# Shaping a nanobody against a winged helix-turn-helix domain

The target is a winged helix-turn-helix DNA-binding protein from Streptosporangiaceae, or possibly one domain of it.

Target sequence: MTSDGDHPGRHSWTFLSNHAHVLACLDRDPDATMREVAAQVGITLRGVQAIVADLAREGYVHVERQGRRNHYTVLRDRPLRHPLERHASVGGLLGALRPEQAAHRADVG

Starting nanobody: EVQLVESGGGLVQAGGSLRLSCVASGISVSDSALAWYRQPPGNERDWVATISRHVPLYADSVKGRFTVSRDNAKNTLYLQMNSLEPEDTATYYCWDEINLIWGQGTLVTVSS

Backbone model:
């Protein structure tokens, strides 16, 4: 968590936000619990809940009840949010995180 | 505290129309992801439609017949149901996808 030393901040960062990490988890396992997602992403349960709320509010994830568990649907056709990313889709992003699919993102101009 | 209260259910003949309401308190419908589900007699709850800040989504079985909308001034979610069929008979529930809260439901019966 914290260190009063200003040690290496570089290895503590990642290229993608935790919103993207949560999307990847839910796309891979639509029936994952929020605790499982929190463990995979490396953040608190409350952090995952806040991210899922953001994603649901903006229509990036649909949350439905199936029996006693939630089922998550990632809306892969939605464009990414940042102006630098606007031509890419969620599906394109998630595809790039899989080895065999990265070569087919020619639509990002 | 978040509460969702459905109304507008009743008996309608096949081919008819009905509008359901879901009044929300404790949240703003404009800043939420809200859905309609339905539970046919003796069956599990099935997703019907969702509205968020993005365009509404619909189950294939209701596309073109049902429309979800909201009225921010009344803090109310609507489900307009047209061309009703007997298989649309169910208890219809409002669902908050963020707070994970169900309404109490409203019964719709579509007769032949």
């Amino acid at each position: 968590m914290t260190s009063d030393g200003d040690h290496p901040g570089r290895h503590s960062w990642t290229f993608l936000s935790n919103h993207a990490h949560v999307l990847a988890c839910l796309d891979r396992d639509p029936d994952a619990t929020m605790r499982e997602v929190a463990a995979q992403v490396g953040i608190t349960l409350r952090g995952v809940q806040a991210i899922v709320a953001d994603l649901a509010r903006e229509g990036y994830v649909h949350v439905e009840r199936q029996g006693r568990r939630n089922h998550y649907t990632v809306l892969r056709d939605r464009p990414l949010r940042h102006p630098l990313e606007r031509h890419a889709s969620v599906g394109g992003l998630l595809g790039a995180l899989r080895p065999e699919q990265a070569a087919h993102r020619a639509d990002v101009g | 505290e978040v509460q969702l209260v459905e109304s507008g259910g009743g008996l309608v003949q096949a081919g008819g129309s009905l509008r359901l309401s879901c009044v929300a308190s404790g949240i703003s419908v404009s800043d939420s992801a809200l859905a309609w589900y339905r539970q046919p007699p003796g069956n599990e709850r099935d997703w019907v439609a969702t509205i968020s800040r993005h365009v509404p989504l619909y189950a294939d079985s209701v596309k073109g017949r049902f429309t979800v909308s909201r009225d921010n001034a009344k803090n109310t979610l609507y489900l307009q149901m047209n061309s009703l069929e007997p298989e649309d008979t169910a208890t219809y529930y409002c669902w908050d996808e963020i707070n994970l809260i169900w309404g109490q439901g409203t019964l719709v019966t579509v007769s032949s």

The site spans a target helix (Ala53, Ala56, Arg57, Glu58), strands (His62 to Arg65, Asn70) and loops (Gly59, Leu75, Arg78). Numbering is sequential along each chain, not by antibody convention. All structures and binding outcomes here are computational predictions, presumably reasonable guesses but not measured results. Substitutions are always in the binder, and each variant is built on the running best.

## CDR2 and its neighbours

Q: Binder Arg53, in CDR2, lies against target Arg57 and forms a salt bridge with Glu58. Leu100, in CDR3, grazes target Val63, Arg65 and Asn70. Is R53K with L100F expected to enhance or reduce affinity?

A: Expected to enhance it, and both carry forward. Lys53 keeps the salt bridge and a backbone hydrogen bond to Arg57, without crowding that residue's positive charge. Phe100 reaches target Met34. Either change could be helping.

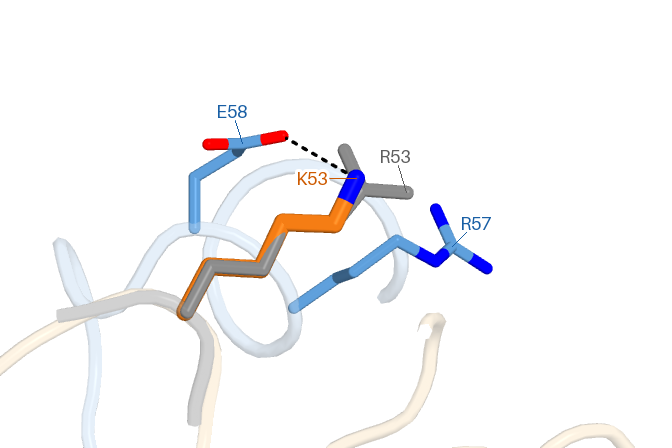
R53K beside target Arg57 and Glu58, with the old side chain gray, the new one orange and target residues blue. Only one of the repeated predictions is pictured each time, with dashes for its possible hydrogen bonds; the description keeps to bonds found in a majority of the models.

Q: Binder His54 rests on target Gly59 and Arg78, hydrogen-bonding to the latter, while Phe100 touches target Met34. Is H54R with F100L predicted to improve on the running best?

A: No, a large step backward. Arg54 bonds to the target's Glu58 backbone but puts positive charge beside Arg78, and Leu100 loses Met34. Repulsion and lost packing may both contribute.

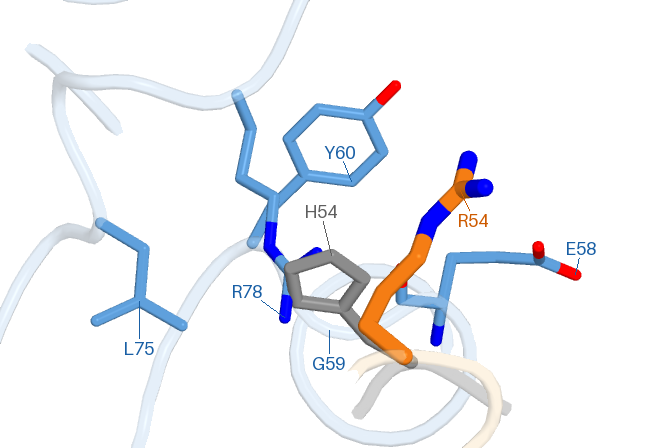
H54R near target Glu58, Gly59 and Arg78.

Q: Any predicted binding benefit from H54L alone, replacing the ring that meets target Gly59 and Arg78?

A: None, it is a major liability. The model cannot place the binder reliably. Branched, nonpolar leucine probably suits this charged edge less well than a flat, polar ring.

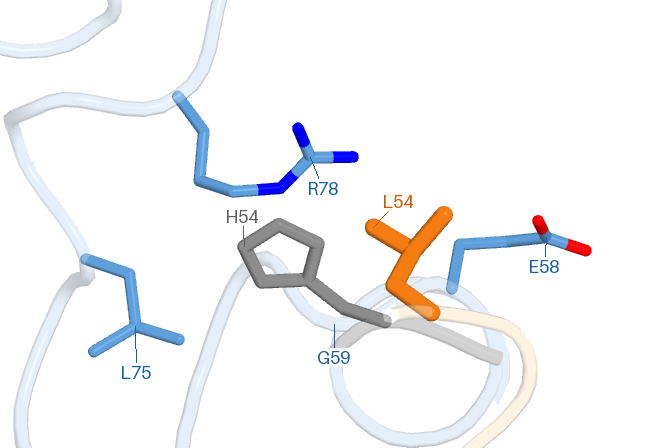
H54L near target Gly59, Leu75 and Arg78.

Q: Binder Ser32, in CDR1, brushes target Arg57, and His54 contacts Gly59 and Arg78. Is S32R with H54F expected to enhance or reduce affinity?

A: Expected to reduce it sharply, with no dependable binding arrangement. Arg32 may repel Arg57, and phenylalanine lacks histidine's polar nitrogens, but their effects cannot be separated.

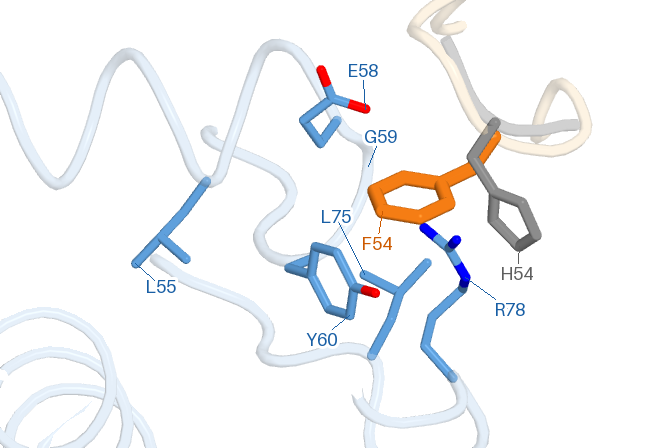
H54F, overlaid on the earlier design's pose, near target Glu58, Gly59 and Arg78.

## Facing the target's strands

Q: Binder Glu97, in CDR3, hydrogen-bonds to target His62 and the Val63 backbone, and rests against Val63. Is E97W predicted to improve on the running best?

A: No, it falls far behind, and the binder's position becomes uncertain. Tryptophan is probably too bulky for the space against the strand.

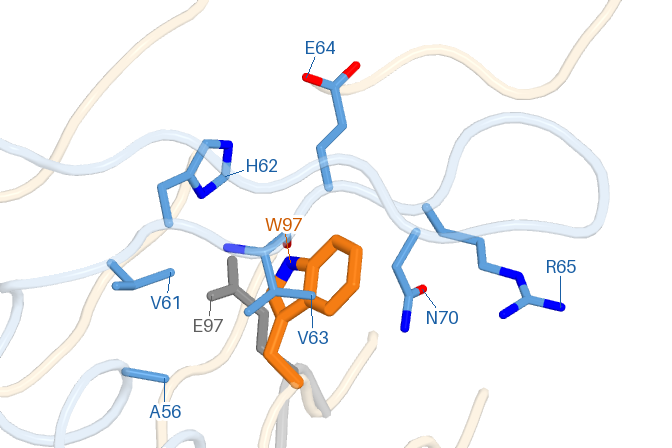
E97W, overlaid on the earlier design's pose, near target Ala56, His62 and Val63.

Q: Binder Leu57 lies on target His62 and Leu75, and Ile98 on target Ala53 and Arg57. Any predicted benefit from L57N with I98F?

A: None, the pair is a severe liability and yields no convincing complex. Asparagine may weaken a hydrophobic contact, or phenylalanine may crowd the helix.

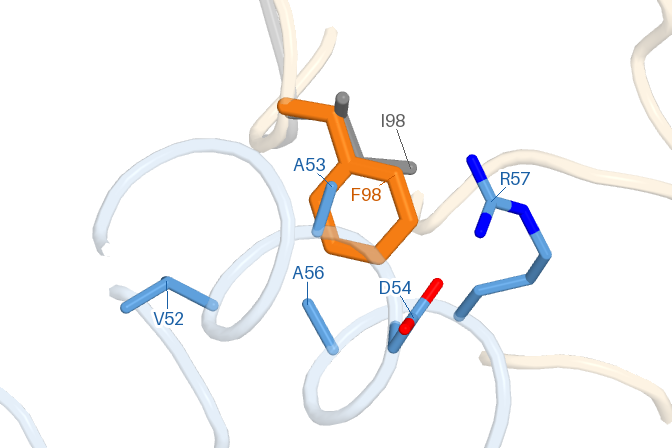
I98F, overlaid on the earlier design's pose, near target Ala53, Ala56 and Arg57.

Q: Is L57F, replacing the leucine on target His62 and Leu75, expected to enhance or reduce affinity?

A: Expected to reduce it greatly. Phe57 keeps His62 but loses Leu75, and binder His54 shifts from target Gly59 toward Glu58. The larger ring seems to unseat CDR2.

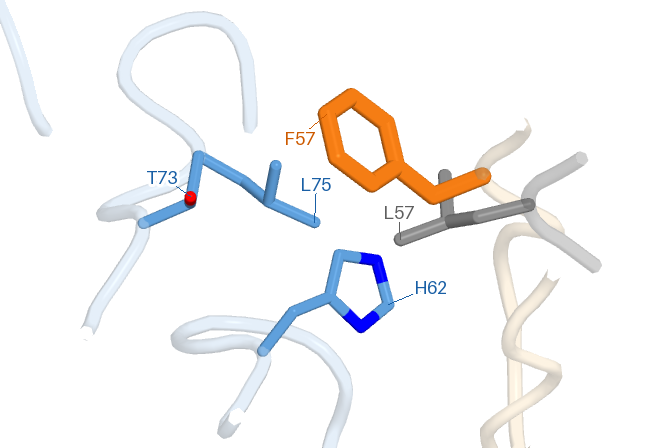
L57F near target His62, Thr73 and Leu75.

Q: Is E97M, removing the glutamate's hydrogen bonds to target His62 and Val63, predicted to improve on the running best?

A: Yes, an improvement, and it is kept. Met97 nestles against target Ala56, His62 and Val63, while binder Trp47 and Thr50 now hydrogen-bond to His62. Binder His54 loses its bond to Arg78. Position 97 plausibly does better without a partly buried charge.

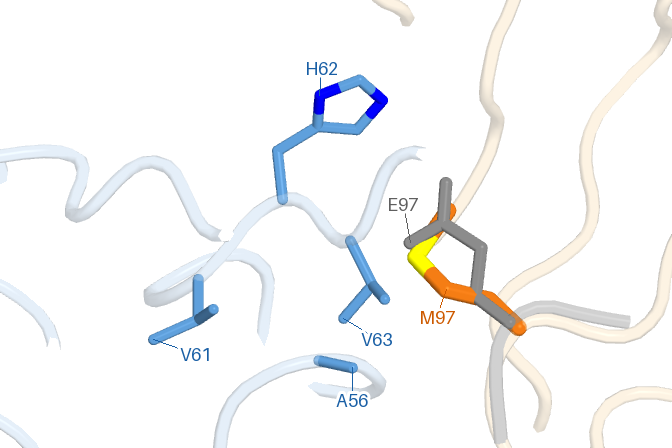
E97M near target Ala56, His62 and Val63.

Q: Any predicted benefit from F100L alone, replacing the ring on target Met34?

A: None, it is a heavy liability, and the model finds no trustworthy placement. This isolates position 100 and suggests that the aromatic ring supplies reach or support that leucine cannot.

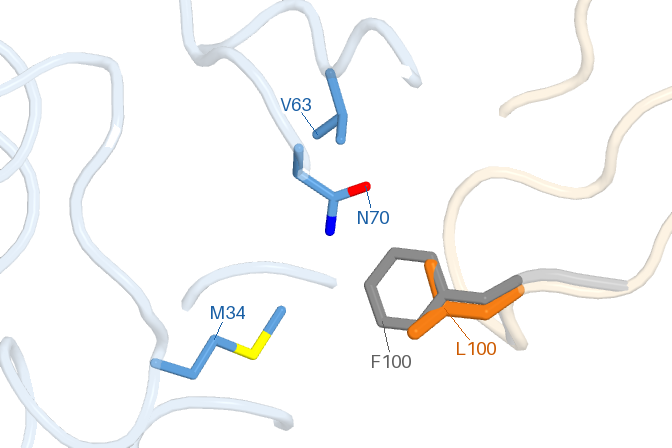
F100L, overlaid on the earlier design's pose, near target Met34, Val63 and Asn70.

## Around the target's helix and loops

Q: Binder His54 sits against target Gly59 and Arg78. Is H54D expected to enhance or reduce affinity?

A: Expected to reduce it clearly. Despite the nearby arginine, Asp54 makes no lasting target contact, and binder Asp31 and Lys53 lose contacts with Arg57. An opposite charge apparently cannot replace the ring's fit.

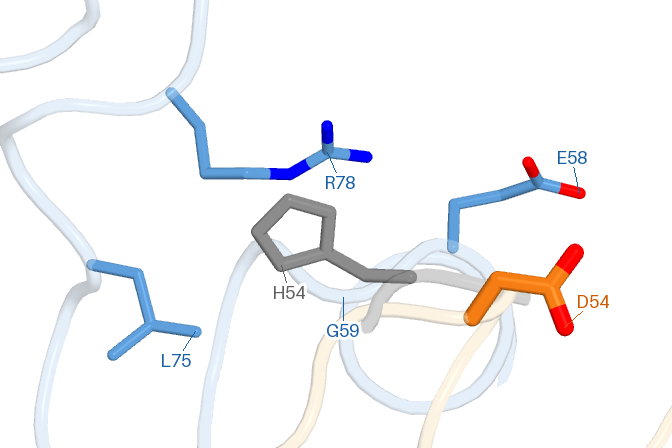
H54D near target Glu58, Gly59 and Arg78.

Q: Binder Ser32 only skims target Arg57. Is S32Q predicted to improve on the running best?

A: No, a big step backward. Gln32 hydrogen-bonds to Arg57, but neighbouring Asp31 loses its salt bridge and packing there. The longer side chain may disturb CDR1, though these contacts do not fully explain so large a drop.

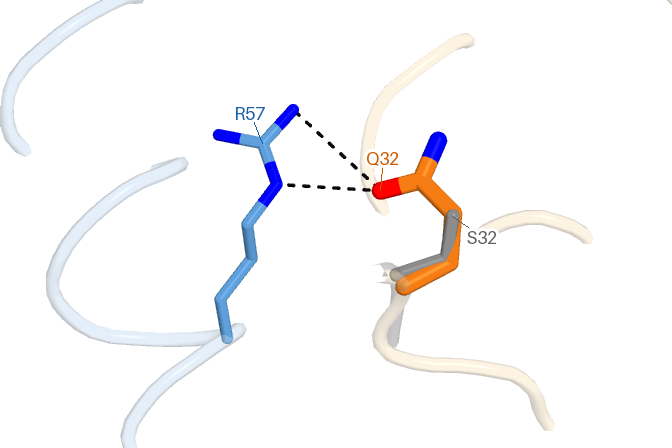
S32Q beside target Arg57.

Q: Binder Asp31 holds target Arg57 through packing, a salt bridge and a backbone hydrogen bond. Any predicted benefit from D31E?

A: No benefit, no harm, so Asp31 stays. Glu31 keeps only the backbone bond, which suggests that this salt bridge adds little by itself.

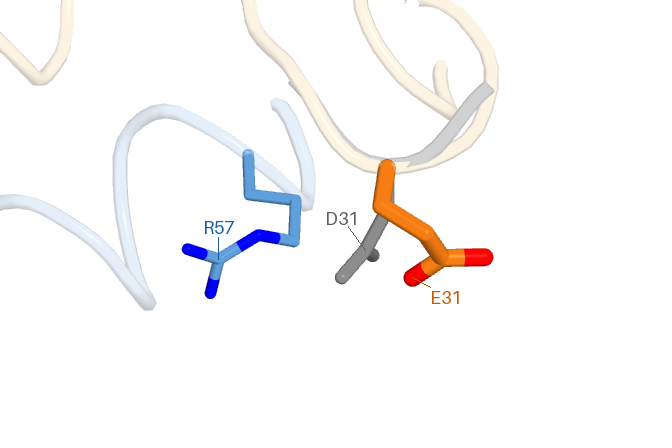
D31E beside target Arg57.

Q: Binder His54 contacts target Gly59 and Arg78, and Ile98 contacts Ala53 and Arg57. Is H54Y with I98D expected to enhance or reduce affinity?

A: Expected to reduce it steeply, leaving the docking unresolved. Tyrosine may be too large, and aspartate gives up hydrophobic packing on the helix. Neither is isolated here.

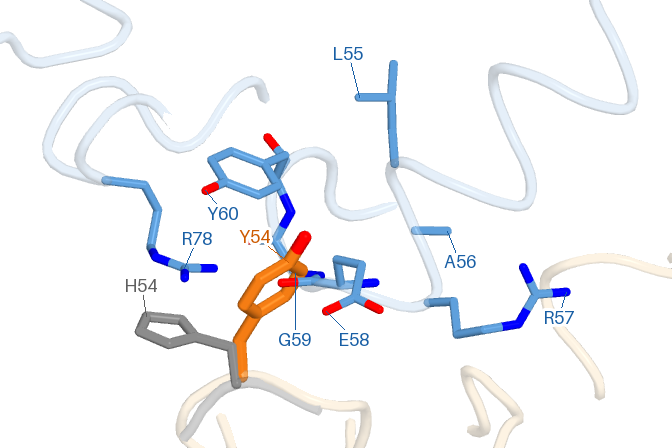
H54Y, overlaid on the earlier design's pose, near target Glu58, Gly59 and Arg78.

Q: In the running best, binder Leu57 touches target His62, and Ile98 touches Ala53 and Arg57. Is L57Y with I98Y predicted to be an improvement?

A: No, it fares far worse, with no credible pose. Crowding at position 57 would fit the L57F result, although Tyr98 may also contribute.

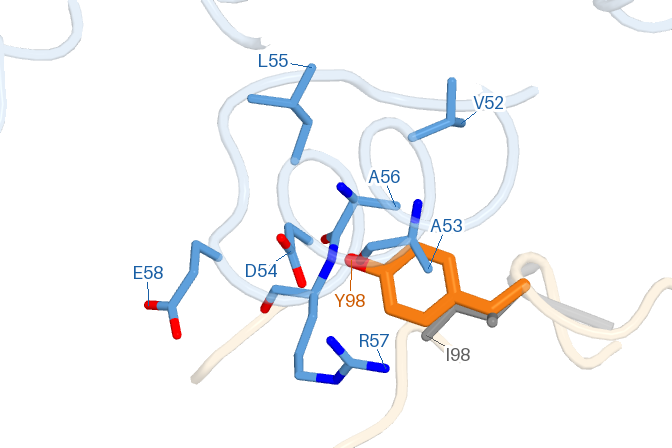
I98Y, overlaid on the earlier design's pose, near target Ala53, Ala56 and Arg57.

## CDR3 and CDR2 side by side

Q: Binder Met97 fits against target Ala56, His62 and Val63. Any predicted benefit from M97A?

A: Yes, a predicted benefit, and alanine carries forward. Ala97 hardly touches Val63, so direct contacts do not explain the gain. Taken with glutamate, tryptophan and methionine, it suggests that a small, uncharged residue lets the surrounding interface settle.

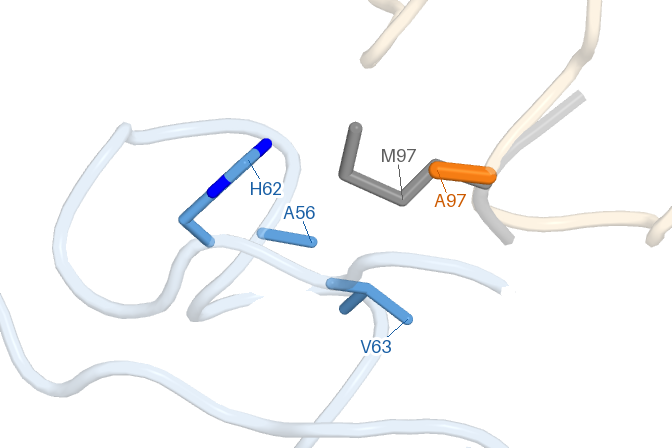
M97A near target Ala56, His62 and Val63.

Q: Binder Ser52 lightly touches the target from Ala56 to Gly59. Is S52N expected to enhance or reduce affinity?

A: Expected to reduce it plainly. Asn52 presses on Gly59, while binder His54 leaves Gly59 for Glu58. The extra bulk seems to displace the histidine.

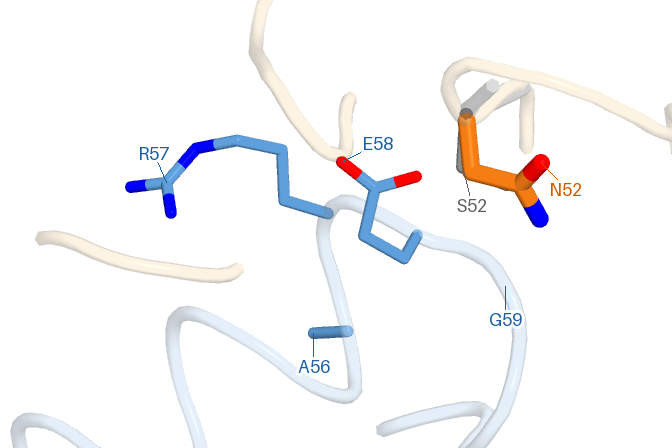
S52N near target Ala56, Arg57, Glu58 and Gly59.

Q: Binder His54 now lies on target Gly59 and again hydrogen-bonds to Arg78. Is H54R alone predicted to improve on the running best?

A: No, a major step backward, and the binder has no well-defined placement. Arginine fares badly even with Phe100 present, probably because it is long and shares Arg78's charge.

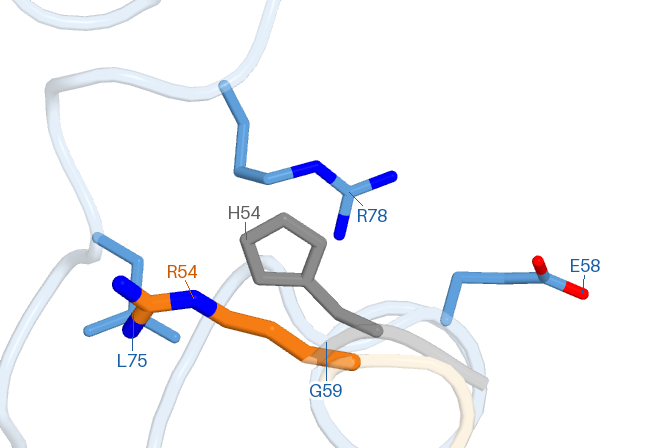
H54R near target Glu58, Gly59 and Arg78.

Q: Binder Lys53 lies along target Arg57 and forms a salt bridge with Glu58. Any predicted benefit from K53E?

A: None, it is a serious liability, and the modelled complex becomes unreliable. Reversing the charge probably turns attraction to Glu58 into repulsion.

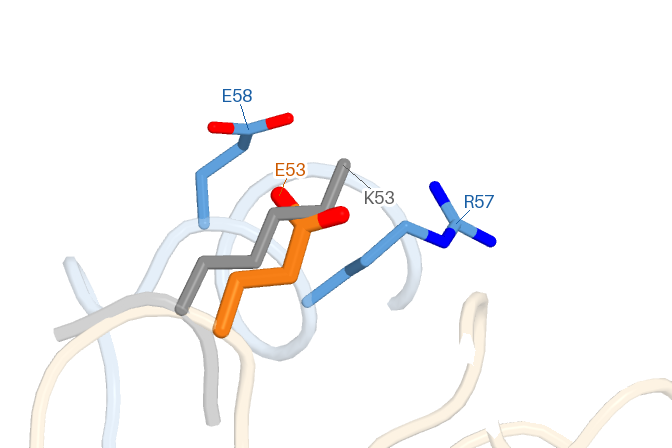
K53E beside target Arg57 and Glu58.

## What this target wants

The best design overall carries R53K, E97A (by way of methionine) and L100F. It is predicted to bind far better than the start, with a confidently modelled interface.

Final nanobody: EVQLVESGGGLVQAGGSLRLSCVASGISVSDSALAWYRQPPGNERDWVATISKHVPLYADSVKGRFTVSRDNAKNTLYLQMNSLEPEDTATYYCWDAINFIWGQGTLVTVSS

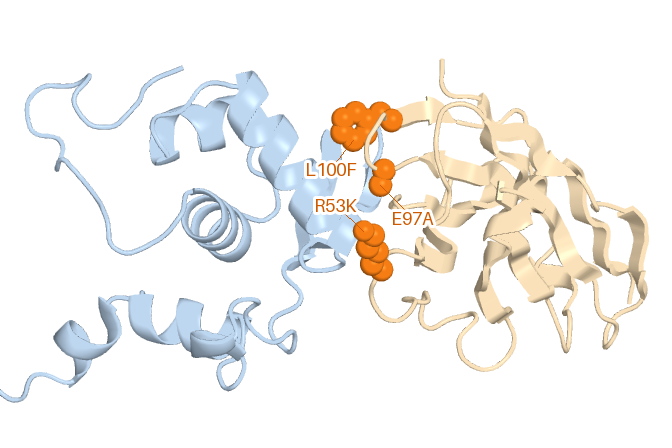
The whole final complex, with the target pale blue, the binder pale orange and side chains that differ from the start as orange spheres.

Along the target's helix and loops, the predictions favor a positive residue at binder position 53 facing Glu58, and histidine at 54 against Gly59 and Arg78. Small serines suit positions 32 and 52, while 31 accepts aspartate or glutamate. Ile98 covers target Ala53 and Arg57, though it is never varied alone.

Toward the strands, they favor leucine at binder position 57, a small, uncharged residue at 97, and phenylalanine over leucine at 100, although the Met34 contact is not prominent in the final model. The untested framework also carries the interface: binder Trp47 and Thr50 hold target His62, while Tyr37, Trp95 from CDR3 and Trp102 gather around Arg65.

The predictions argue against negative charge at binder position 53, every replacement tried for His54, larger side chains at 32 and 52, and aromatic rings at 57 or 97. On this surface, fit appears to matter more than an added hydrogen bond.